A binder for this site has to solve two chemical problems at once: covering exposed aromatic rings, and living alongside the long, positively charged side chains that surround them. The site spans helices, strands and loops of a PadR family transcriptional regulator from Sphingomonas, and the binder is a 68-residue miniprotein.

Target sequence: MSDAATARFKRGAAEALRQELRRGTLVLAALAVLREERNGTAVREALAAGGVDIEDGALYPMLRRLEEQGMLTSEWRLEGSRNKRFYILTELGASTYASLVDEWQRQTAGLQHLIRKVEP

Starting binder sequence: PSEVRRELERLIEEIRRNGPADTPPVQRFFAFLRRRGAADPRYDRLYDELDEAFDRDRDLEELERIAQ

All structures and outcomes here are predicted rather than measured, so real binding may differ.

At the start, the binder's second helix gathers around target Trp76, while its acidic third helix faces target Tyr60, Arg64 and Arg85. Each trial mutates the best design so far and is compared with it, and only a superior variant is carried forward.

The first trial changes alanine 21 to methionine and glutamine 27 to tryptophan, and the result is inferior by the score. Loop position 21 still only grazes target Leu78, and position 27 in the second helix still rests on target Trp76. The extra bulk finds no new partner, though neither mutation can be blamed alone.

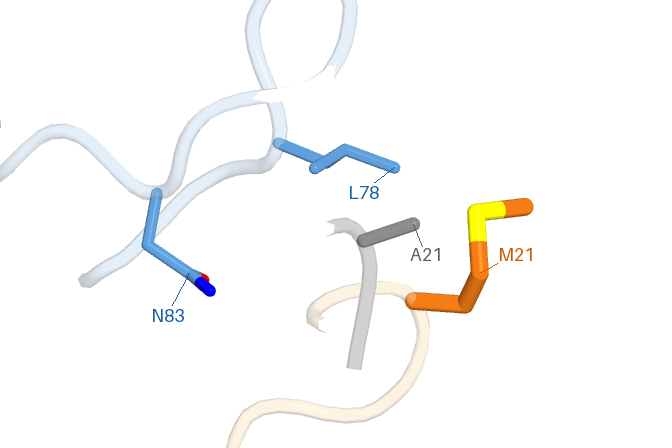
Alanine 21 to methionine near target Leu78 and Asn83, with the old side chain gray, the new one orange and target residues blue. Each close-up shows one of several predicted models, with close polar atoms joined by dashes; the text counts only contacts that most of the models share.

Mutating glutamate 52 to alanine, aspartate 57 to glycine and arginine 58 to alanine gives a far inferior score. The binder adopts a different pose, and position 52 in the third helix leaves target Tyr60. The loop after that helix loses its salt bridge to target Lys84 and its hold on target Arg82.

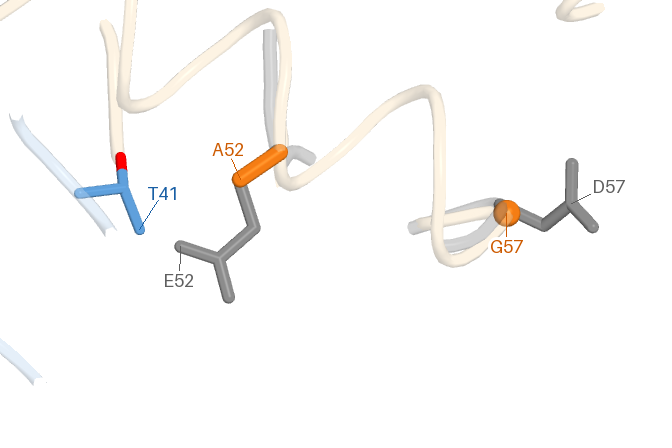
Glutamate 52 to alanine and aspartate 57 to glycine, with target Thr41 and the old binder overlaid on the new pose.

Aspartate 48 to threonine with aspartate 55 to glutamate is far inferior by the score. Binder Asp48 had paired with target Arg64 while lying against target Tyr60 and Pro61, and binder Asp55 had hydrogen-bonded to target Asn39, Thr41 and Tyr60. With both third-helix positions altered, the binder cannot be placed reliably.

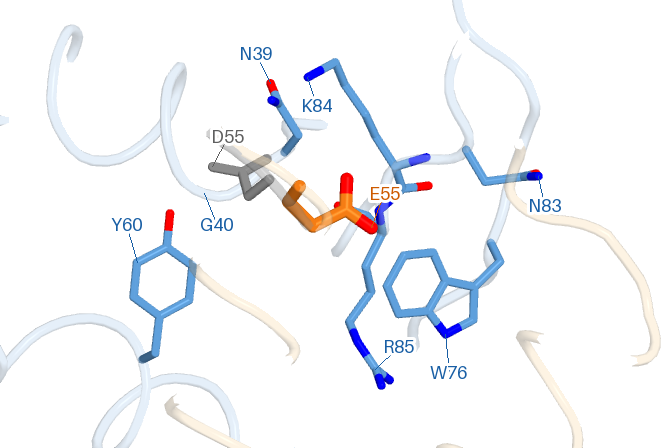
Aspartate 55 to glutamate, overlaid on the earlier pose, among target residues including Asn39, Gly40, Tyr60 and Lys84.

The next trial combines proline 20 to valine with aspartate 57 to asparagine, and its score is far inferior. Binder Pro20 had touched target Ser81 and made a backbone hydrogen bond to target Asn83, while binder Asp57 had paired with target Lys84. The pose shifts, and neither loop position keeps a lasting contact. Losing proline's rigidity may contribute.

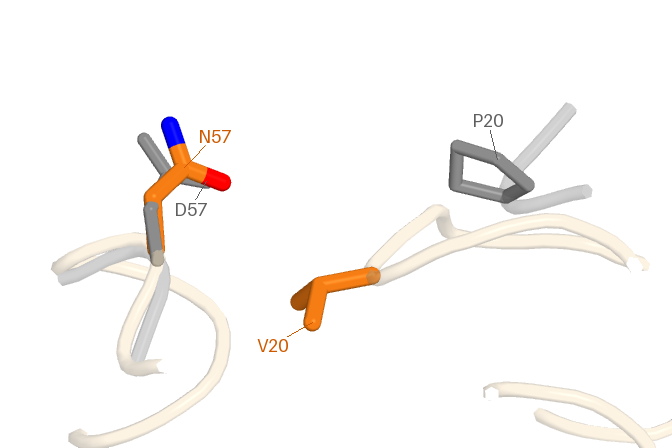
Proline 20 to valine and aspartate 57 to asparagine, with the old binder overlaid on the new pose.

On its own, aspartate 48 to glutamate proves far inferior by the score. The charge is preserved, yet no dependable pose emerges. This suggests that the fit against target Tyr60, Pro61 and Arg64 depends on aspartate's short reach, with little room for another methylene group.

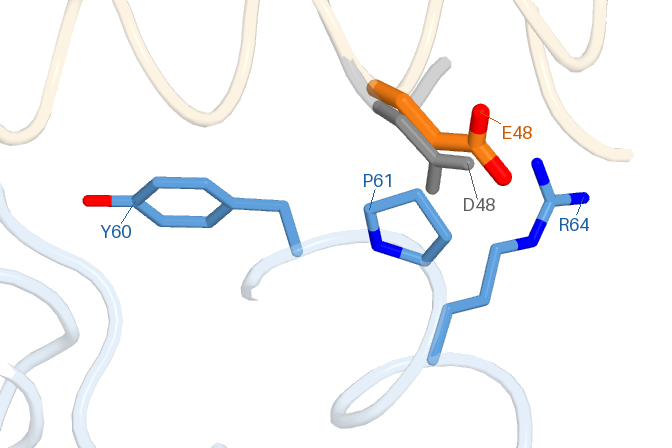
Aspartate 48 to glutamate beside target Tyr60, Pro61 and Arg64.

Arginine 58 to alanine, tried alone, yields a far inferior score. The binder moves, and this loop residue's hydrogen bond to target Arg82 disappears. That bond used the binder's backbone, which alanine also has, so the contacts do not explain the loss.

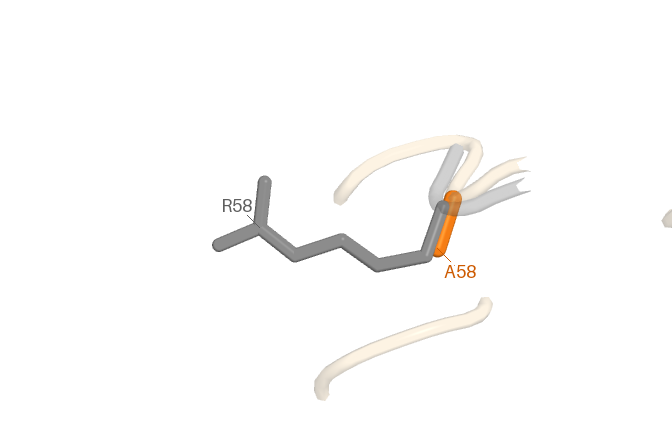
Arginine 58 to alanine, with the old binder overlaid on the new pose.

Changing aspartate 51 to threonine makes the design superior by the score, and the mutation is kept. This third-helix position gives up a salt bridge to target Arg85 and a hydrogen bond to target Tyr87, and now nestles against target Arg85 as well as Tyr60. Nearby, binder Asp55 trades its hydrogen bond to target Asn39 for one to the backbone of target Gly40. A compact, neutral side chain may suit this spot because removing water from a charged group can cost more than a salt bridge repays.

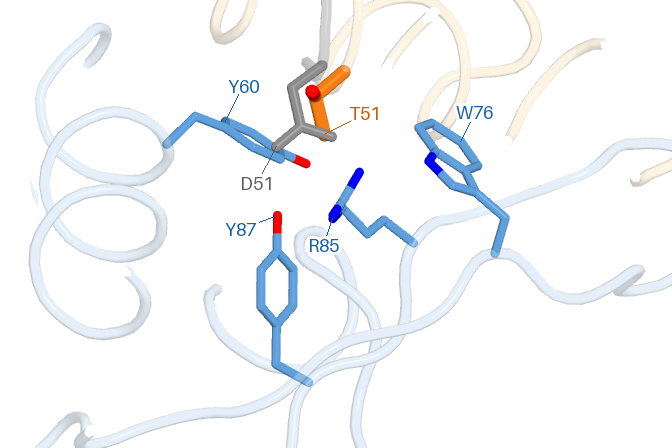
Aspartate 51 to threonine among target Tyr60, Trp76, Arg85 and Tyr87.

With valine 26 to threonine, the score is about level, so valine stays. Threonine has a similar branched shape and keeps this second-helix contact with target Trp76, although binder Asp55 loses some contacts elsewhere.

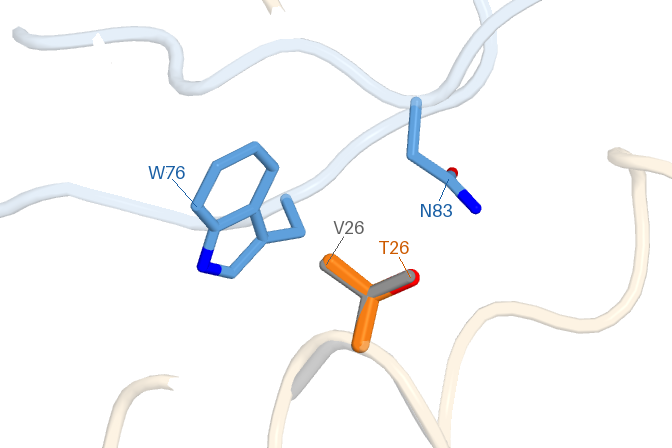
Valine 26 to threonine beside target Trp76 and Asn83.

Tyrosine 47 to phenylalanine leaves the score essentially unchanged and is not adopted. Without its hydroxyl, this third-helix residue loses a hydrogen bond to target Arg85, but the ring lies against both that arginine and target Arg64. The hydroxyl appears dispensable.

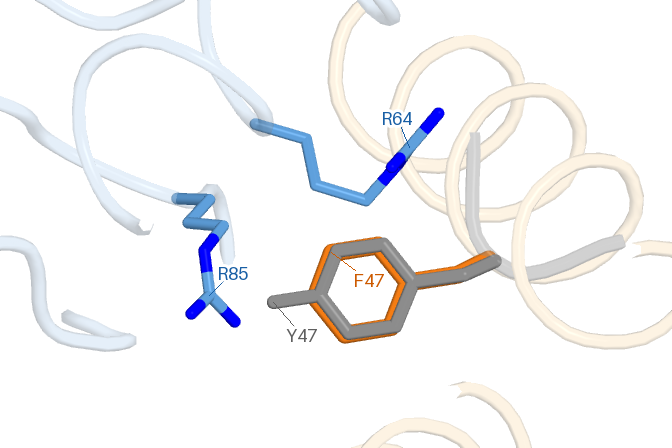
Tyrosine 47 to phenylalanine beside target Arg64 and Arg85.

Pairing alanine 21 to methionine with phenylalanine 54 to histidine is far inferior by the score. Binder Ala21 had touched target Leu78, and binder Phe54, in the third helix, had leaned on target Trp76 and Arg82. Now the prediction settles on no clear placement. A smaller, more polar ring may cover the tryptophan poorly, but the trial does not separate the mutations.

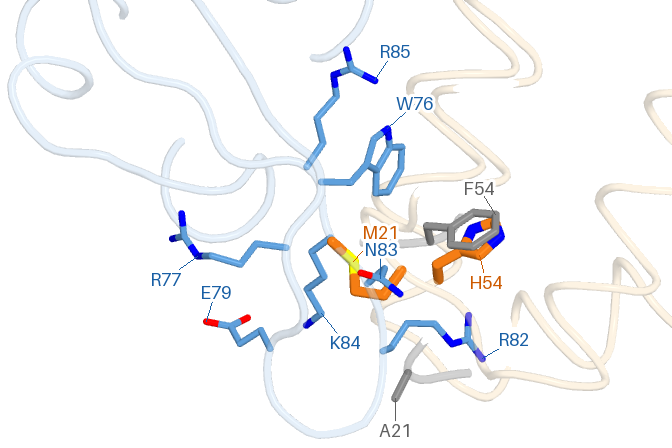
Phenylalanine 54 to histidine and alanine 21 to methionine, overlaid on the earlier pose, with target residues including Trp76 and Arg82.

Glutamine 27 to asparagine with arginine 58 to lysine scores about the same, and neither is retained. The shorter amide draws back from target Trp76, while lysine preserves the backbone hydrogen bond to target Arg82. That bond evidently does not require arginine.

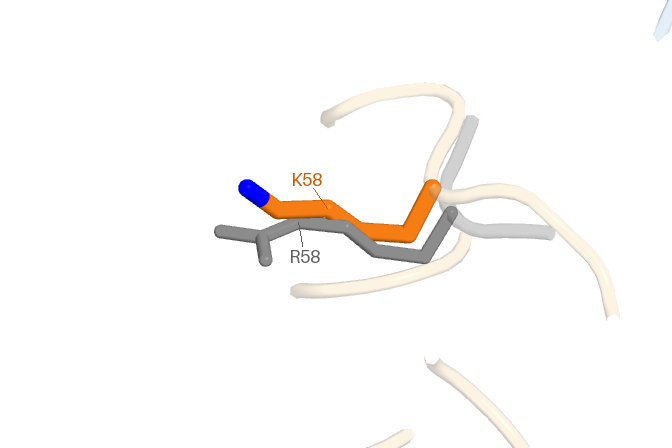
Arginine 58 to lysine in close-up.

Phenylalanine 54 to glycine together with aspartate 57 to leucine produces a far inferior score, and the binder's placement becomes uncertain. The pair removes both the ring that lies on target Trp76 and the charge that pairs with target Lys84. Glycine may also loosen the third helix, though each mutation's share is unknown.

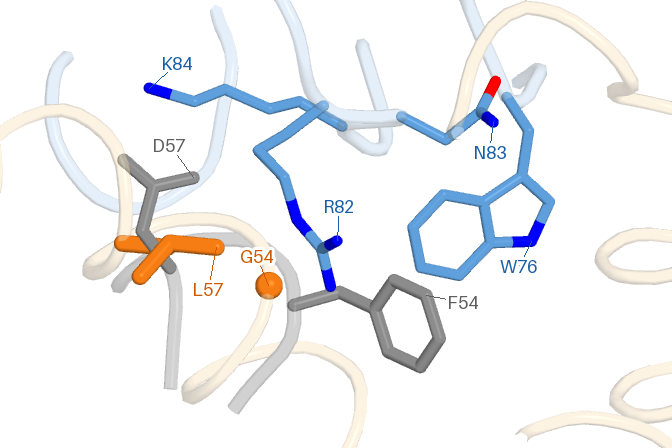
Phenylalanine 54 to glycine and aspartate 57 to leucine near target Trp76, Arg82, Asn83 and Lys84.

When tyrosine 47 to glutamate joins aspartate 57 to glycine, the variant is superior by the score and becomes the best design so far. Binder Glu47 leaves target Arg64 and forms a salt bridge with target Arg85. Binder Gly57 gives up the salt bridge to target Lys84 but makes a backbone hydrogen bond to target Arg82, perhaps helped by glycine's flexibility. Binder Arg56 also gains a salt bridge to target Asp56, although binder Glu52 now sits near that same negative charge. Either mutation, or both, could account for the gain.

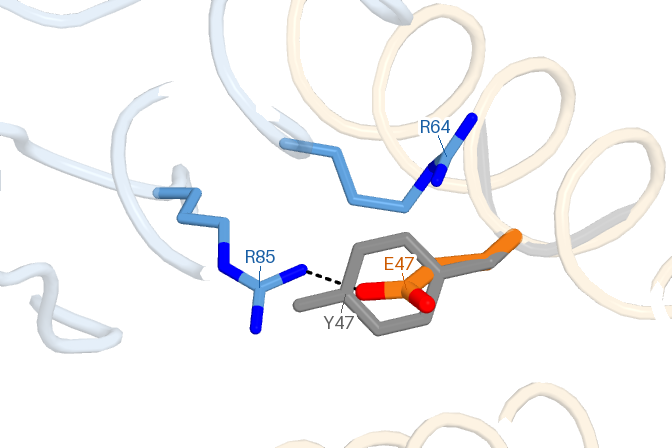
Tyrosine 47 to glutamate beside target Arg64 and Arg85.

Aspartate 44, glutamate 52 and arginine 58 are next all mutated to alanine; the result is superior by the score, and all three are kept. In the third helix, position 44 loses its salt bridge to target Arg64 but also sheds a negative charge near target Glu68. Position 52 stays on target Tyr60 without facing target Asp56 with a like charge, so reduced repulsion may help. Binder Ala58 makes a backbone hydrogen bond to target Arg82, which the arginine had only been brushing. The design now contains every mutation from the far inferior second trial, a reminder that a mutation's effect depends on the sequence around it.

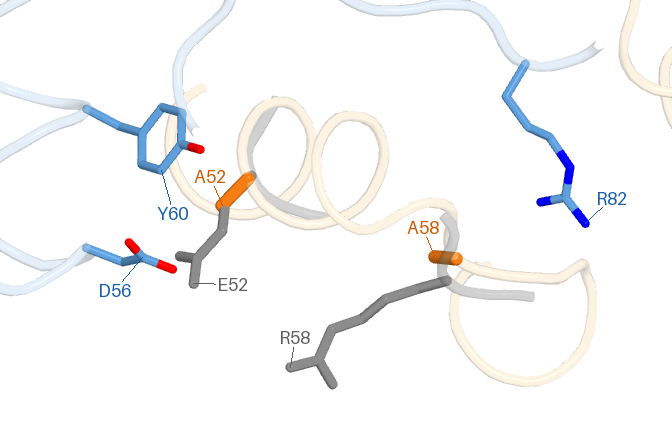
Glutamate 52 to alanine and arginine 58 to alanine, with target Asp56, Tyr60 and Arg82.

Aspartate 22 to glutamate with aspartate 55 to leucine is inferior by the score. Loop position 22 keeps its backbone hydrogen bond to target Asn83. Binder Leu55 lies against target Tyr60, Trp76 and Lys84, but cannot reproduce aspartate's hydrogen bonds to target Tyr60 and the Gly40 backbone. That loss is a plausible cause, though it is not tested alone.

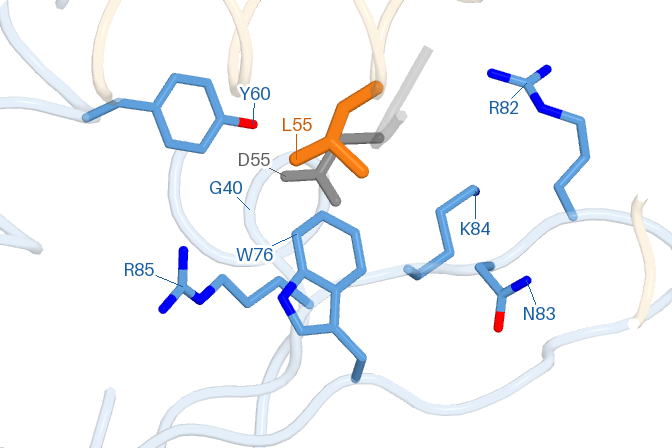
Aspartate 55 to leucine among target residues including Gly40, Tyr60, Trp76 and Lys84.

After alanine 44 to serine, the score is about even, and alanine remains. Serine makes closer contact with target Arg64, but this brings no clear predicted benefit.

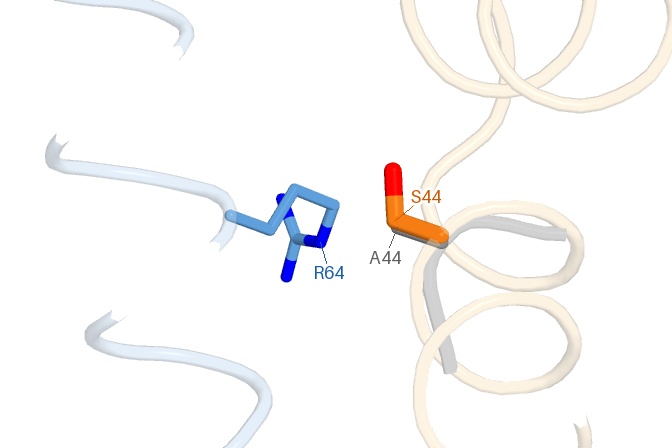
Alanine 44 to serine beside target Arg64.

Combining glutamine 27 to asparagine, threonine 51 to glutamate and phenylalanine 54 to tyrosine gives an inferior score. Binder Asn27 stays on target Trp76, binder Glu51 restores the salt bridge to target Arg85 and the hydrogen bond to target Tyr87, and binder Tyr54 adds contacts with target Arg82 and Asn83. Meanwhile, binder Pro20 and Ala21 lose contacts, and binder Asp55 loses its backbone hydrogen bond to target Lys84. The outcome fits a preference for a neutral residue at position 51, without isolating it.

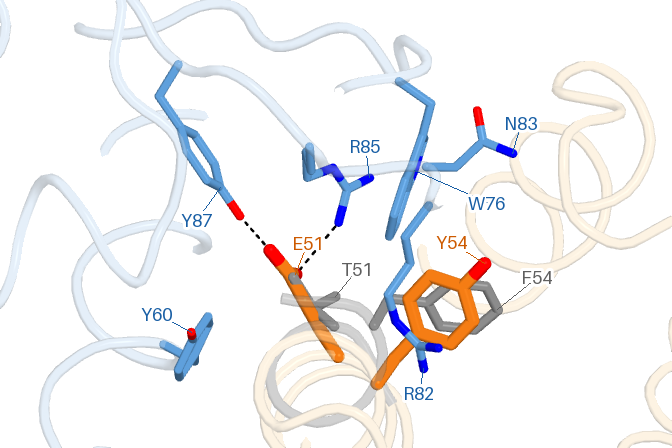
Threonine 51 to glutamate and phenylalanine 54 to tyrosine among target Tyr60, Trp76, Arg82, Asn83, Arg85 and Tyr87.

The best design overall carries six mutations: aspartate 44 to alanine, tyrosine 47 to glutamate, aspartate 51 to threonine, glutamate 52 to alanine, aspartate 57 to glycine and arginine 58 to alanine. It is far superior to the start by the score, and its interface is predicted with confidence.

Final binder sequence: PSEVRRELERLIEEIRRNGPADTPPVQRFFAFLRRRGAADPRYARLEDELTAAFDRGADLEELERIAQ

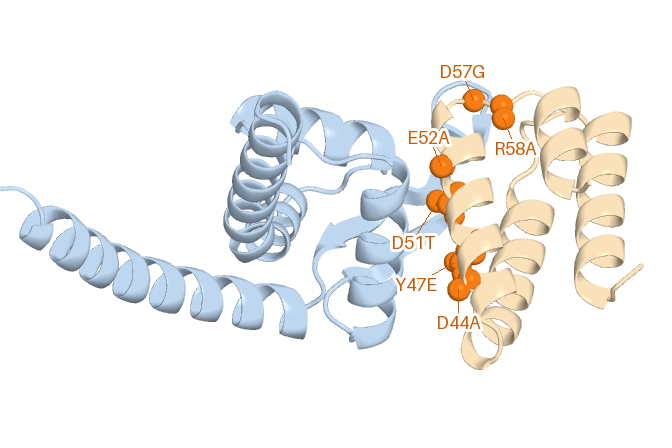
The whole final complex, with the target pale blue, the binder pale orange and side chains that differ from the start as orange spheres.

Against this target, the predictions favor covering target Trp76 with binder Thr23, Val26, Gln27, Phe30 and Phe54. They favor carefully placed acids on the third helix: binder Asp48 at target Arg64, Glu47 at target Arg85, and Asp55 hydrogen-bonded to target Gly40 and Tyr60. Between these, small neutral side chains suit binder positions 44, 51 and 52. The binder's loops hold target Asn83 through the backbones of Pro20 and Asp22, and target Arg82 through those of Gly57 and Ala58, although trimming positions 57 and 58 is favored only with the remodelled third helix.

The clearest change to avoid is lengthening binder Asp48. With less certainty, because the mutations come in groups, the predictions also disfavor replacing binder Pro20, Phe54 or Asp55, adding bulk at positions 21 and 27, and leaving acids near target Asp56 and Glu68.